A nanobody against a Sphingomonadaceae ester cyclase

The surface our nanobody covers is a helical stretch of an ester cyclase from Sphingomonadaceae. It presents charged and polar side chains, with hydrophobic residues beside them that continue onto nearby strands. All the structures here, and every effect on binding, are calculated; none has been measured.

The target sequence, which may be one domain of the enzyme: MSDLESIYRRYLAQCNERKFDELGEFMHDQLQLNGKAISRAGFADRLHSLIDAVPDFRWDLIDLVSSGCKLAVRNRTSGTPRTQWQGVEPNGNSVAVTELVFYTYRDGKIAEIWVLFDLAAIRAQLS

The starting nanobody: QVQLQESGGGLVQAGGSLRLSCAASGTISPSRVRGWYRQAPGKEREFVATIRGDGVPNYADSVKGRFTISRDNAKNTVYLQMNSLKPEDTAVYYCAVILDYYGYGDEDSNYWGQGTQVTVSS

The predicted pose of the binder on its target:
């Protein structure tokens, strides 16, 4: 329980530091993202694309619950989009929205991610 | 808005090669991830390759060693060199600019091309 929390906090710190190509300690080389197979390098590609659109993007951990090899997380995500992001054109405004994630760990590394991002809130804040 | 146009598809015998091109209209940040996906009849669209703004590629296991992705930012174009083609590579190939962080949401958030058919005969 506390082991997964401390591991996740280090993982999230790595993401906020943009060290997306150094996630091998935290993540299997092959994993599931929202029901589809993806490599760790492919996941890093998506994170790089996110930062290109929202250079000041930040994850802030708000709450978590763990049970066995599962971790449920609520993050506040925030940033100022500079290019089209999530189907919405930038307008100079910053956004702050909730991100909910279920992780499944295998042998101490992330094997599966289910993530939900509050797109309605993004659209409302950028209108 | 960015529009993407694939070219270079066609019919080729197994073991042959094709080179796909994806020209973009409009301005795309050089740091954007560009990619290729494919969809065979009756199957879901699947990842083939991506290339980052710094040139780092990523490939699906099924194409690794046979396909090479590259980009020419001056021409706003991405290429997919496909060697040692197999009948299993038969699909419509789509180029993309990756804008969807999670890969599940509104696919309209990515820029997609219209697709080019690749057919590999045995």
């Amino acid at each position: 329980m506390s082991d997964l929390e401390s591991i996740y906090r280090r993982y999230l710190a790595q993401c906020n530091e943009r060290k997306f190509d150094e996630l091998g300690e935290f993540m299997h080389d092959q994993l599931q993202l929202n029901g589809k197979a993806i490599s760790r390098a492919g996941f890093a590609d998506r994170l790089h694309s996110l930062i290109d659109a929202v250079p000041d993007f930040r994850w802030d951990l708000i709450d978590l619950v763990s049970s066995g090899c599962k971790l449920a997380v609520r993050n506040r995500t925030s940033g100022t989009p500079r290019t089209q992001w999530q189907g919405v054109e930038p307008n100079g405004n910053s956004v702050a929205v909730t991100e909910l994630v279920f992780y499944t760990y295998r042998d101490g590394k992330i094997a599966e991610i289910w993530v939900l991002f509050d797109l309605a809130a993004i659209r409302a804040q950028l209108s | 808005q960015v529009q993407l146009q694939e070219s270079g598809g066609g019919l080729v015998q197994a073991g042959g090669s094709l080179r796909l091109s994806c020209a973009a209209s409009g301005t795309i940040s050089p740091s954007r991830v560009r990619g290729w996906y494919r969809q065979a009849p009756g199957k879901e669209r699947e990842f083939v390759a991506t290339i980052r703004g710094d040139g780092v590629p990523n490939y699906a296991d099924s194409v690794k060693g046979r396909f090479t992705i590259s980009r020419d930012n001056a021409k706003n174009t991405v290429y997919l060199q496909m060697n040692s083609l197999k009948p299993e590579d038969t699909a419509v190939y789509y180029c993309a600019v990756i804008l969807d962080y999670y890969g599940y949401g509104d696919e309209d958030s990515n820029y997609w091309g219209q697709g080019t058919q690749v057919t590999v005969s045995s």

Numbering runs sequentially along each chain, without an antibody scheme. At the start, the binder's CDR1 gathers around target Asp52, CDR2 meets target Asp21, Asp45 and His48, and CDR3 reaches the hydrophobic patch with its tyrosines. Each candidate adds binder mutations to the best design so far and is compared with it.

1. S29P/R52F/D100E/Y111H is predicted to be harmful, and no reliable pose emerges. Binder Ser29 had hydrogen-bonded to target Asp52, while binder Arg52 formed a salt bridge with target Asp21 and a hydrogen bond with His48. Proline and phenylalanine cannot supply those bonds, though with four mutations we cannot assign blame.

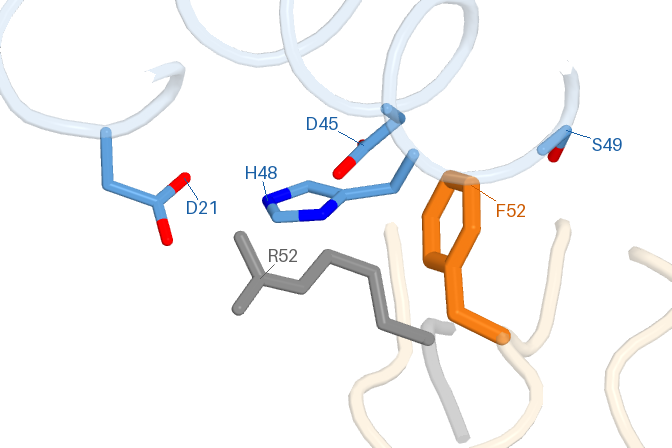
R52F near target Asp21, Asp45, His48 and Ser49, with the old side chain gray, the new one orange and target residues blue. Here and below, any dashes link polar atoms that lie close in one sampled model; a bond that most other predictions lack is treated as absent in the text.

2. D100N, in CDR3, is predicted to be harmless but no help, so we leave it behind. The aspartate's backbone hydrogen-bonded to target Arg46; the asparagine only grazes Arg46 and Gln86. The negative charge seems dispensable at this stage.

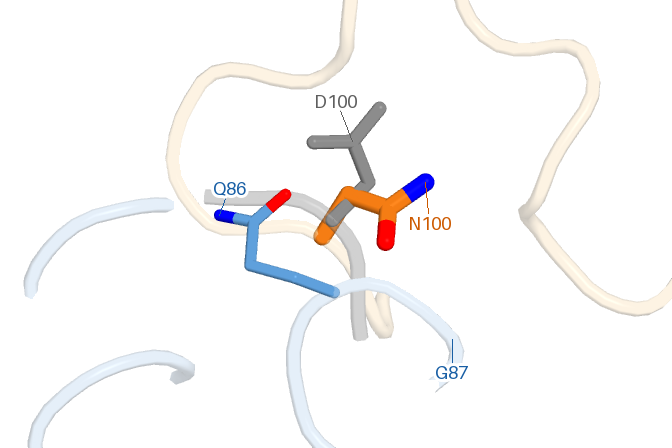
D100N with target Gln86 and Gly87.

3. The calculation disfavors S31R/V33A/L99F/D106E, and cannot place it with confidence. In CDR1, Ser31 had hydrogen-bonded to target Asp52, and Val33 rested against target Asp45 and Ser49. A bulky arginine and a smaller alanine may spoil that fit, but the two CDR3 mutations could also contribute.

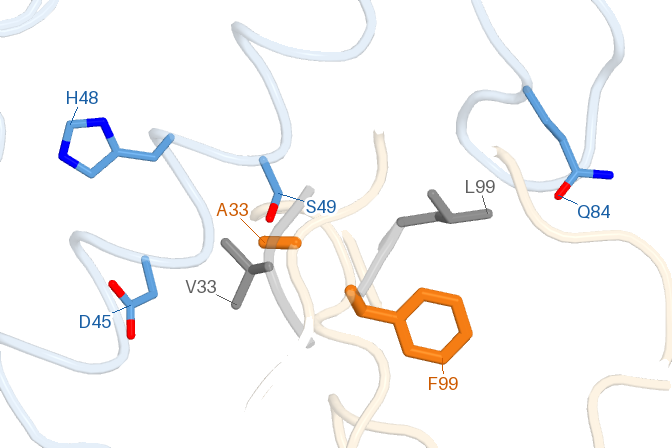
L99F and V33A with target Asp45, His48, Ser49 and Gln84.

4. Y101I/Y104P is predicted to be helpful and becomes the best design so far. The pose shifts. Binder Ile101 gives up the tyrosine's hydrogen bond to target Trp59, keeps Leu47 and Leu50, and adds packing against Phe43 and Arg46. Binder Pro104 leaves target Leu116 and Phe117, and its backbone hydrogen-bonds to Arg46. A branched hydrophobe and a stiffer loop plausibly suit the helix, but the credit is shared.

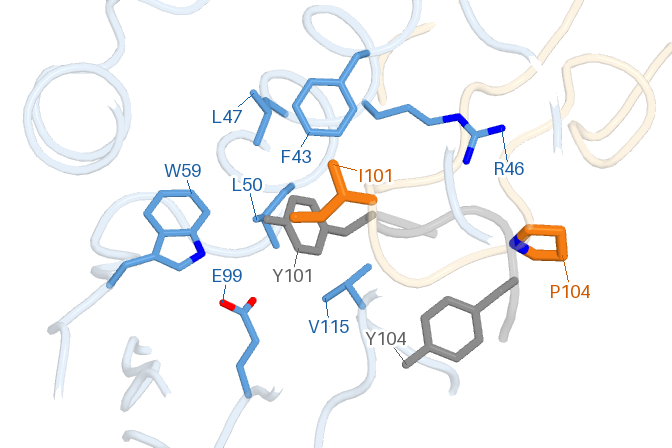
Y101I and Y104P among target Phe43, Arg46, Leu47, Leu50, Trp59, Glu99 and Val115.

5. With S31N/V33G/T50I/Y102R, the prediction is very harmful, and there is no dependable pose. Binder Tyr102 had lain among target Leu50, Phe57, Trp85, Val115 and Phe117, hydrogen-bonding to Glu99. Arginine probably fits poorly in such oily surroundings, although V33G also removes packing against the target helix.

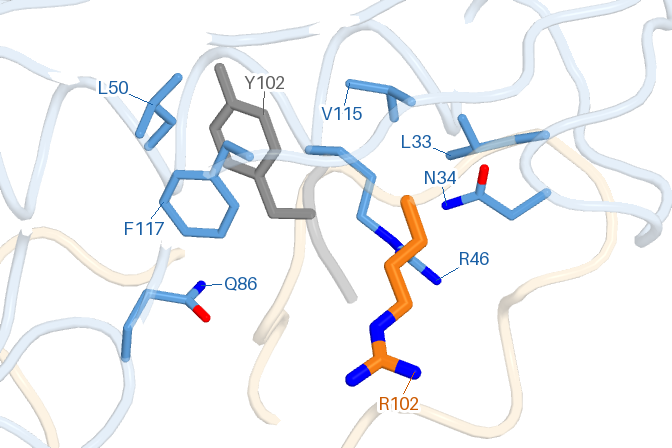
Y102R, laid onto the earlier design's pose, with target Leu33, Asn34, Arg46, Leu50, Gln86, Val115 and Phe117.

6. T27I/R52G is strongly disfavored by the calculation, which finds no convincing pose. Binder Thr27 only brushed target Gln84, whereas binder Arg52 both packed against and hydrogen-bonded to target His48. Losing that whole side chain is the likelier cause.

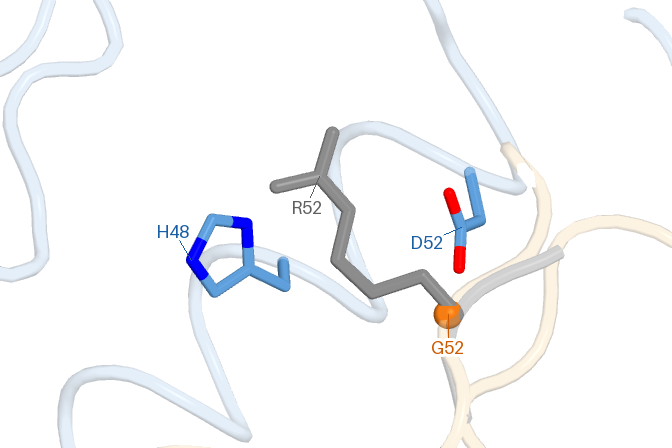
R52G, laid onto the earlier design's pose, with target His48 and Asp52.

7. The calculation favors G105P, and we carry it forward. Like the glycine, this CDR3 proline makes a backbone hydrogen bond to target Arg46, but its ring also lies against target Leu33 and Lys36. Binder Ile101 gains a backbone bond to Arg46 as well. The proline probably adds contact surface while steadying the loop.

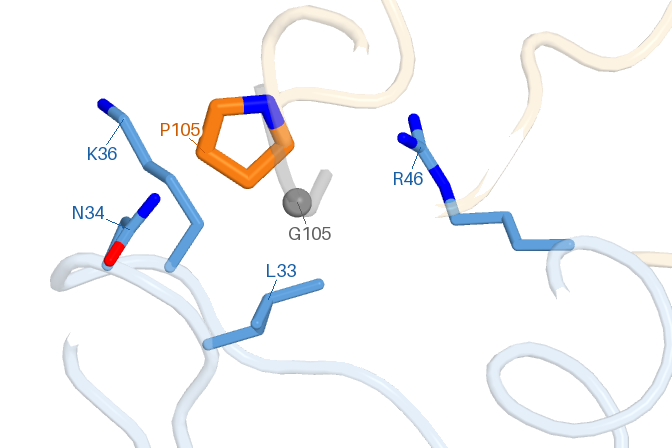
G105P with target Leu33, Asn34, Lys36 and Arg46.

8. G103S is predicted to be neutral and is set aside. Where the binder's glycine hardly met target Arg46 and Gln86, serine hydrogen-bonds to both, using its backbone for Arg46. However, binder Gly53 loses a bond to target Asp52, so gains and losses may cancel.

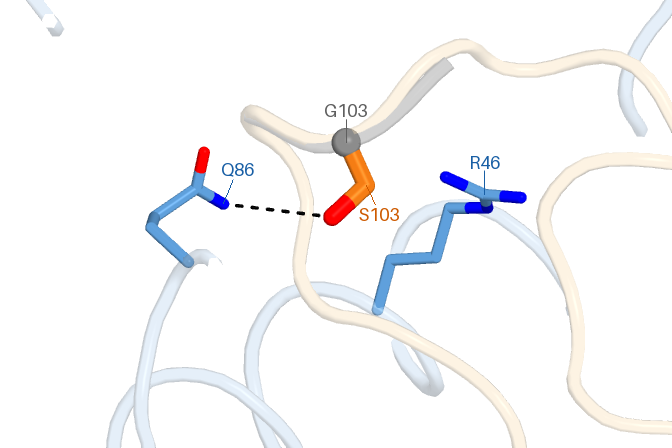
G103S with target Arg46 and Gln86.

9. S31L makes no appreciable difference to the calculation, and is not kept. In this pose the CDR1 serine only skims target Asp52 and Thr83, and leucine only skims Asp52. A hydrophobic side chain apparently finds little to grip here.

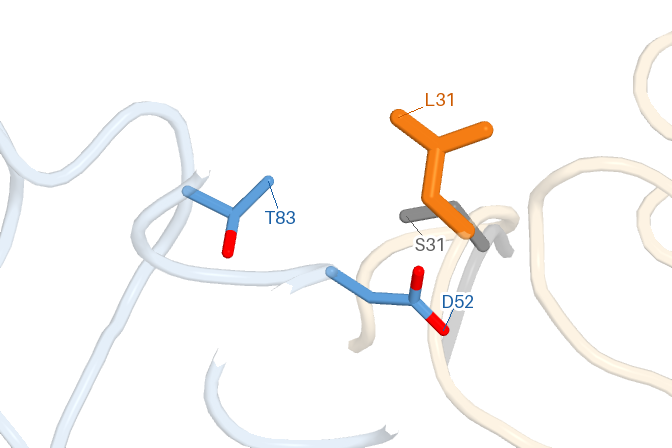
S31L with target Asp52 and Thr83.

10. P57T/G103S/E107G/N110D is predicted to be very helpful, making it the best design so far. Binder position 110 goes from slight contact with target Arg46 to a salt bridge, and binder Ser29 and Ser31 regain hydrogen bonds to target Asp52. Positions 57 and 107 make no steady contact before or after, and G103S alone was neutral. The new charge pair is an attractive explanation, though this candidate does not isolate it.

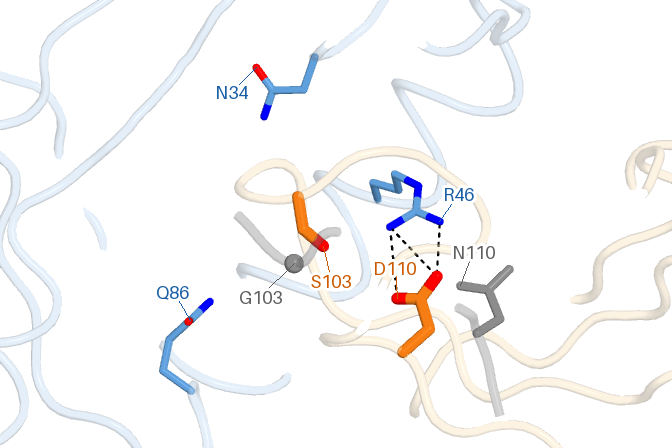
G103S and N110D with target Asn34, Arg46 and Gln86.

11. R52S/S103Y is strongly disfavored, and its pose is uncertain. Binder Arg52 had been bridging to target Asp21 and touching Asp45 and His48, a reach that serine lacks. Tyrosine may also crowd CDR3. Every replacement of Arg52 so far has fared badly, but always alongside other mutations.

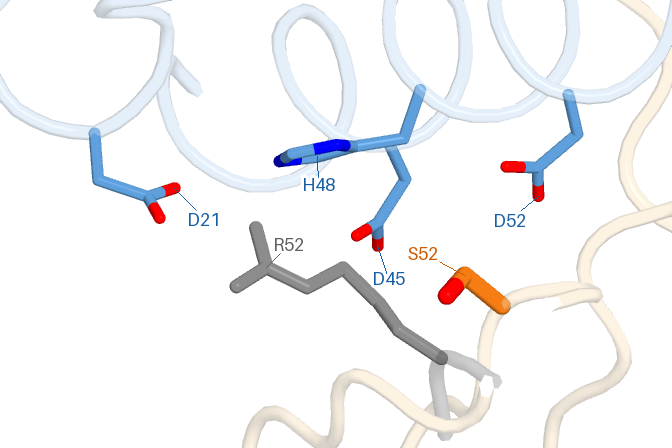
R52S with target Asp21, Asp45, His48 and Asp52.

12. I98P, in CDR3, is predicted to be harmful. Proline preserves the isoleucine's packing against target Arg46 and its backbone bond to Ser49. Elsewhere, binder Ser29 loses target Asp52 and binder Pro104 loses target Lys36, so the added rigidity may displace neighboring contacts.

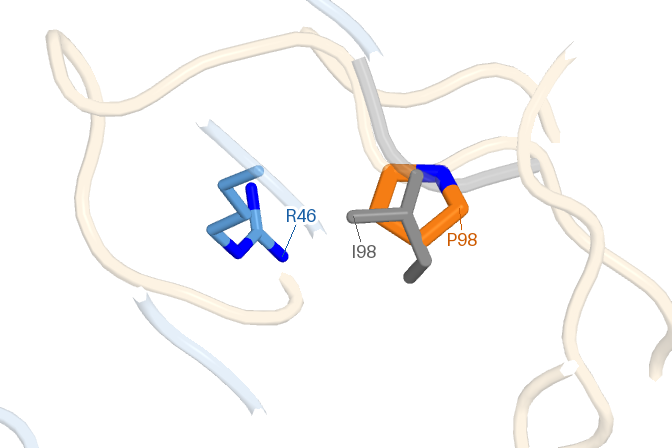
I98P with target Arg46.

13. The calculation strongly disfavors D106N. The binder's aspartate lay at the edge of contact with target Lys36 and Arg46; asparagine makes no steady contact, and binder Pro104 comes away from target Asn34 and Lys36. Direct contacts hardly explain so large an effect. Perhaps the negative charge holds the loop near these basic residues.

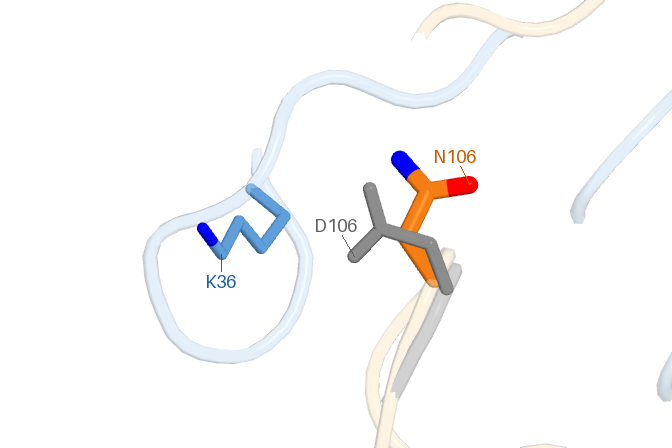
D106N with target Lys36.

14. R32Y/P104A is predicted to be very harmful. Binder Arg32 had a salt bridge to target Asp52 and a hydrogen bond to Ser49; tyrosine merely rests on Ser49. Alanine loses the proline's packing against target Asn34 and Lys36, and the pose shifts. Either loss could matter.

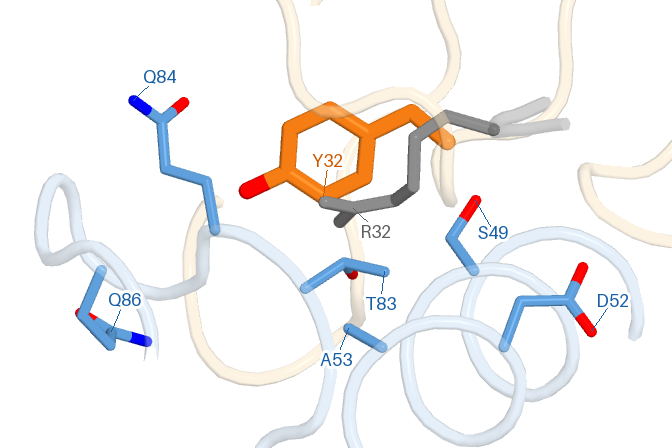
R32Y with target Ser49, Asp52, Ala53, Thr83, Gln84 and Gln86.

15. D110E, too, is predicted to be very harmful. Glutamate keeps the salt bridge to target Arg46, and the only loss is binder Pro104's packing against target Asn34. The contacts explain little, but charge alone appears insufficient: the extra methylene may alter how the loop sits.

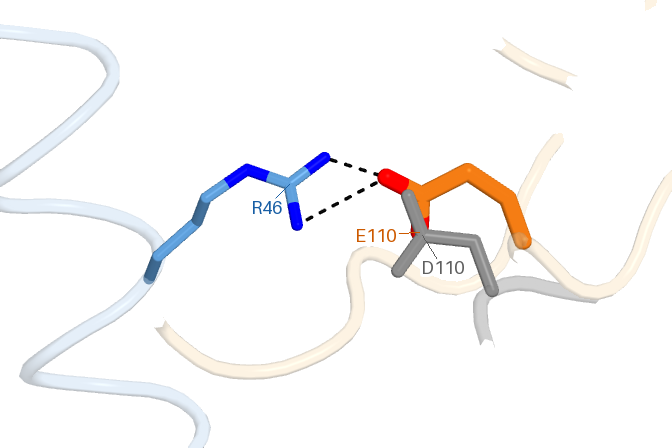
D110E with target Arg46.

16. The calculation comes out strongly against T50R/D110Y. Binder position 50 trades a hydrogen bond to target Asp45 for a salt bridge, while position 110 forfeits its salt bridge to target Arg46. The pose shifts, and binder Val33 and Asn58 lose Asp45. One new charge pair does not seem to repay these losses.

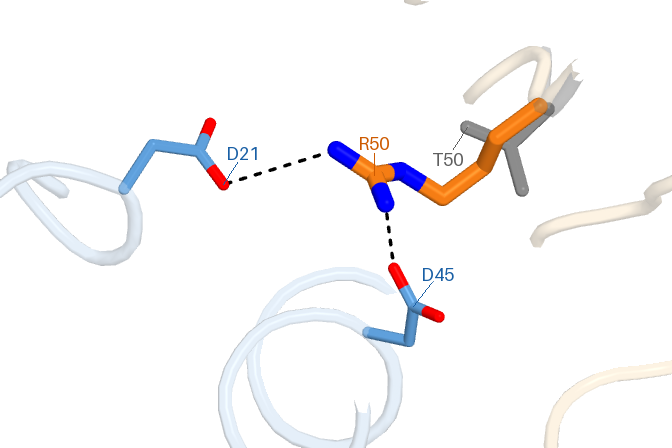
T50R, with the old binder laid onto the new pose, near target Asp21 and Asp45.

The best design overall is candidate 10, which carries P57T/Y101I/G103S/Y104P/G105P/E107G/N110D. Its modelled interface is confident, and the calculation strongly favors it over the start.

Its sequence: QVQLQESGGGLVQAGGSLRLSCAASGTISPSRVRGWYRQAPGKEREFVATIRGDGVTNYADSVKGRFTISRDNAKNTVYLQMNSLKPEDTAVYYCAVILDIYSPPDGDSDYWGQGTQVTVSS

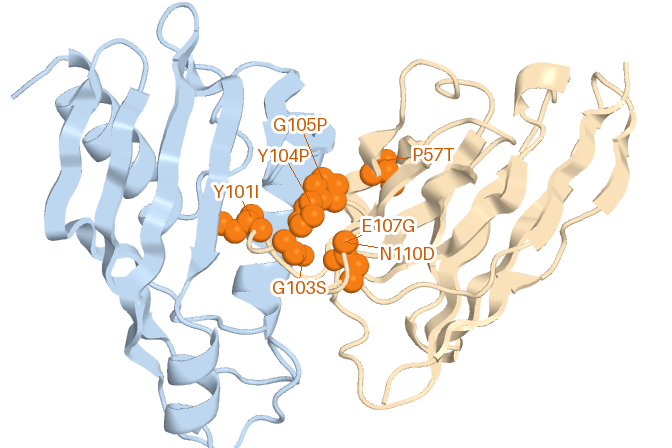
The final complex, with the target pale blue, the binder pale orange and side chains that differ from the start as orange spheres.

So what does this target want? The predictions favor complementary charges along its helix: binder Arg32 for target Asp52, binder Arg52 for target Asp21 and His48, and binder Asp110 for target Arg46. Small polar residues complete the set, with binder Ser29 and Ser31 bonding to target Asp52, and binder Thr50 and Asn58 to target Asp45.

In CDR3, they favor Ile101 against target Phe43 and Leu47, aromatic Tyr102 in the hydrophobic patch with its hydroxyl reaching target Trp59 and Glu99, and prolines at 104 and 105 beside target Lys36. The best evidence comes from single mutations, which support proline at binder position 105 and argue against proline at 98, asparagine at 106 and glutamate at 110. Replacing binder Arg32, Arg52 or Tyr102 also looks risky, although those changes were only tested in combination.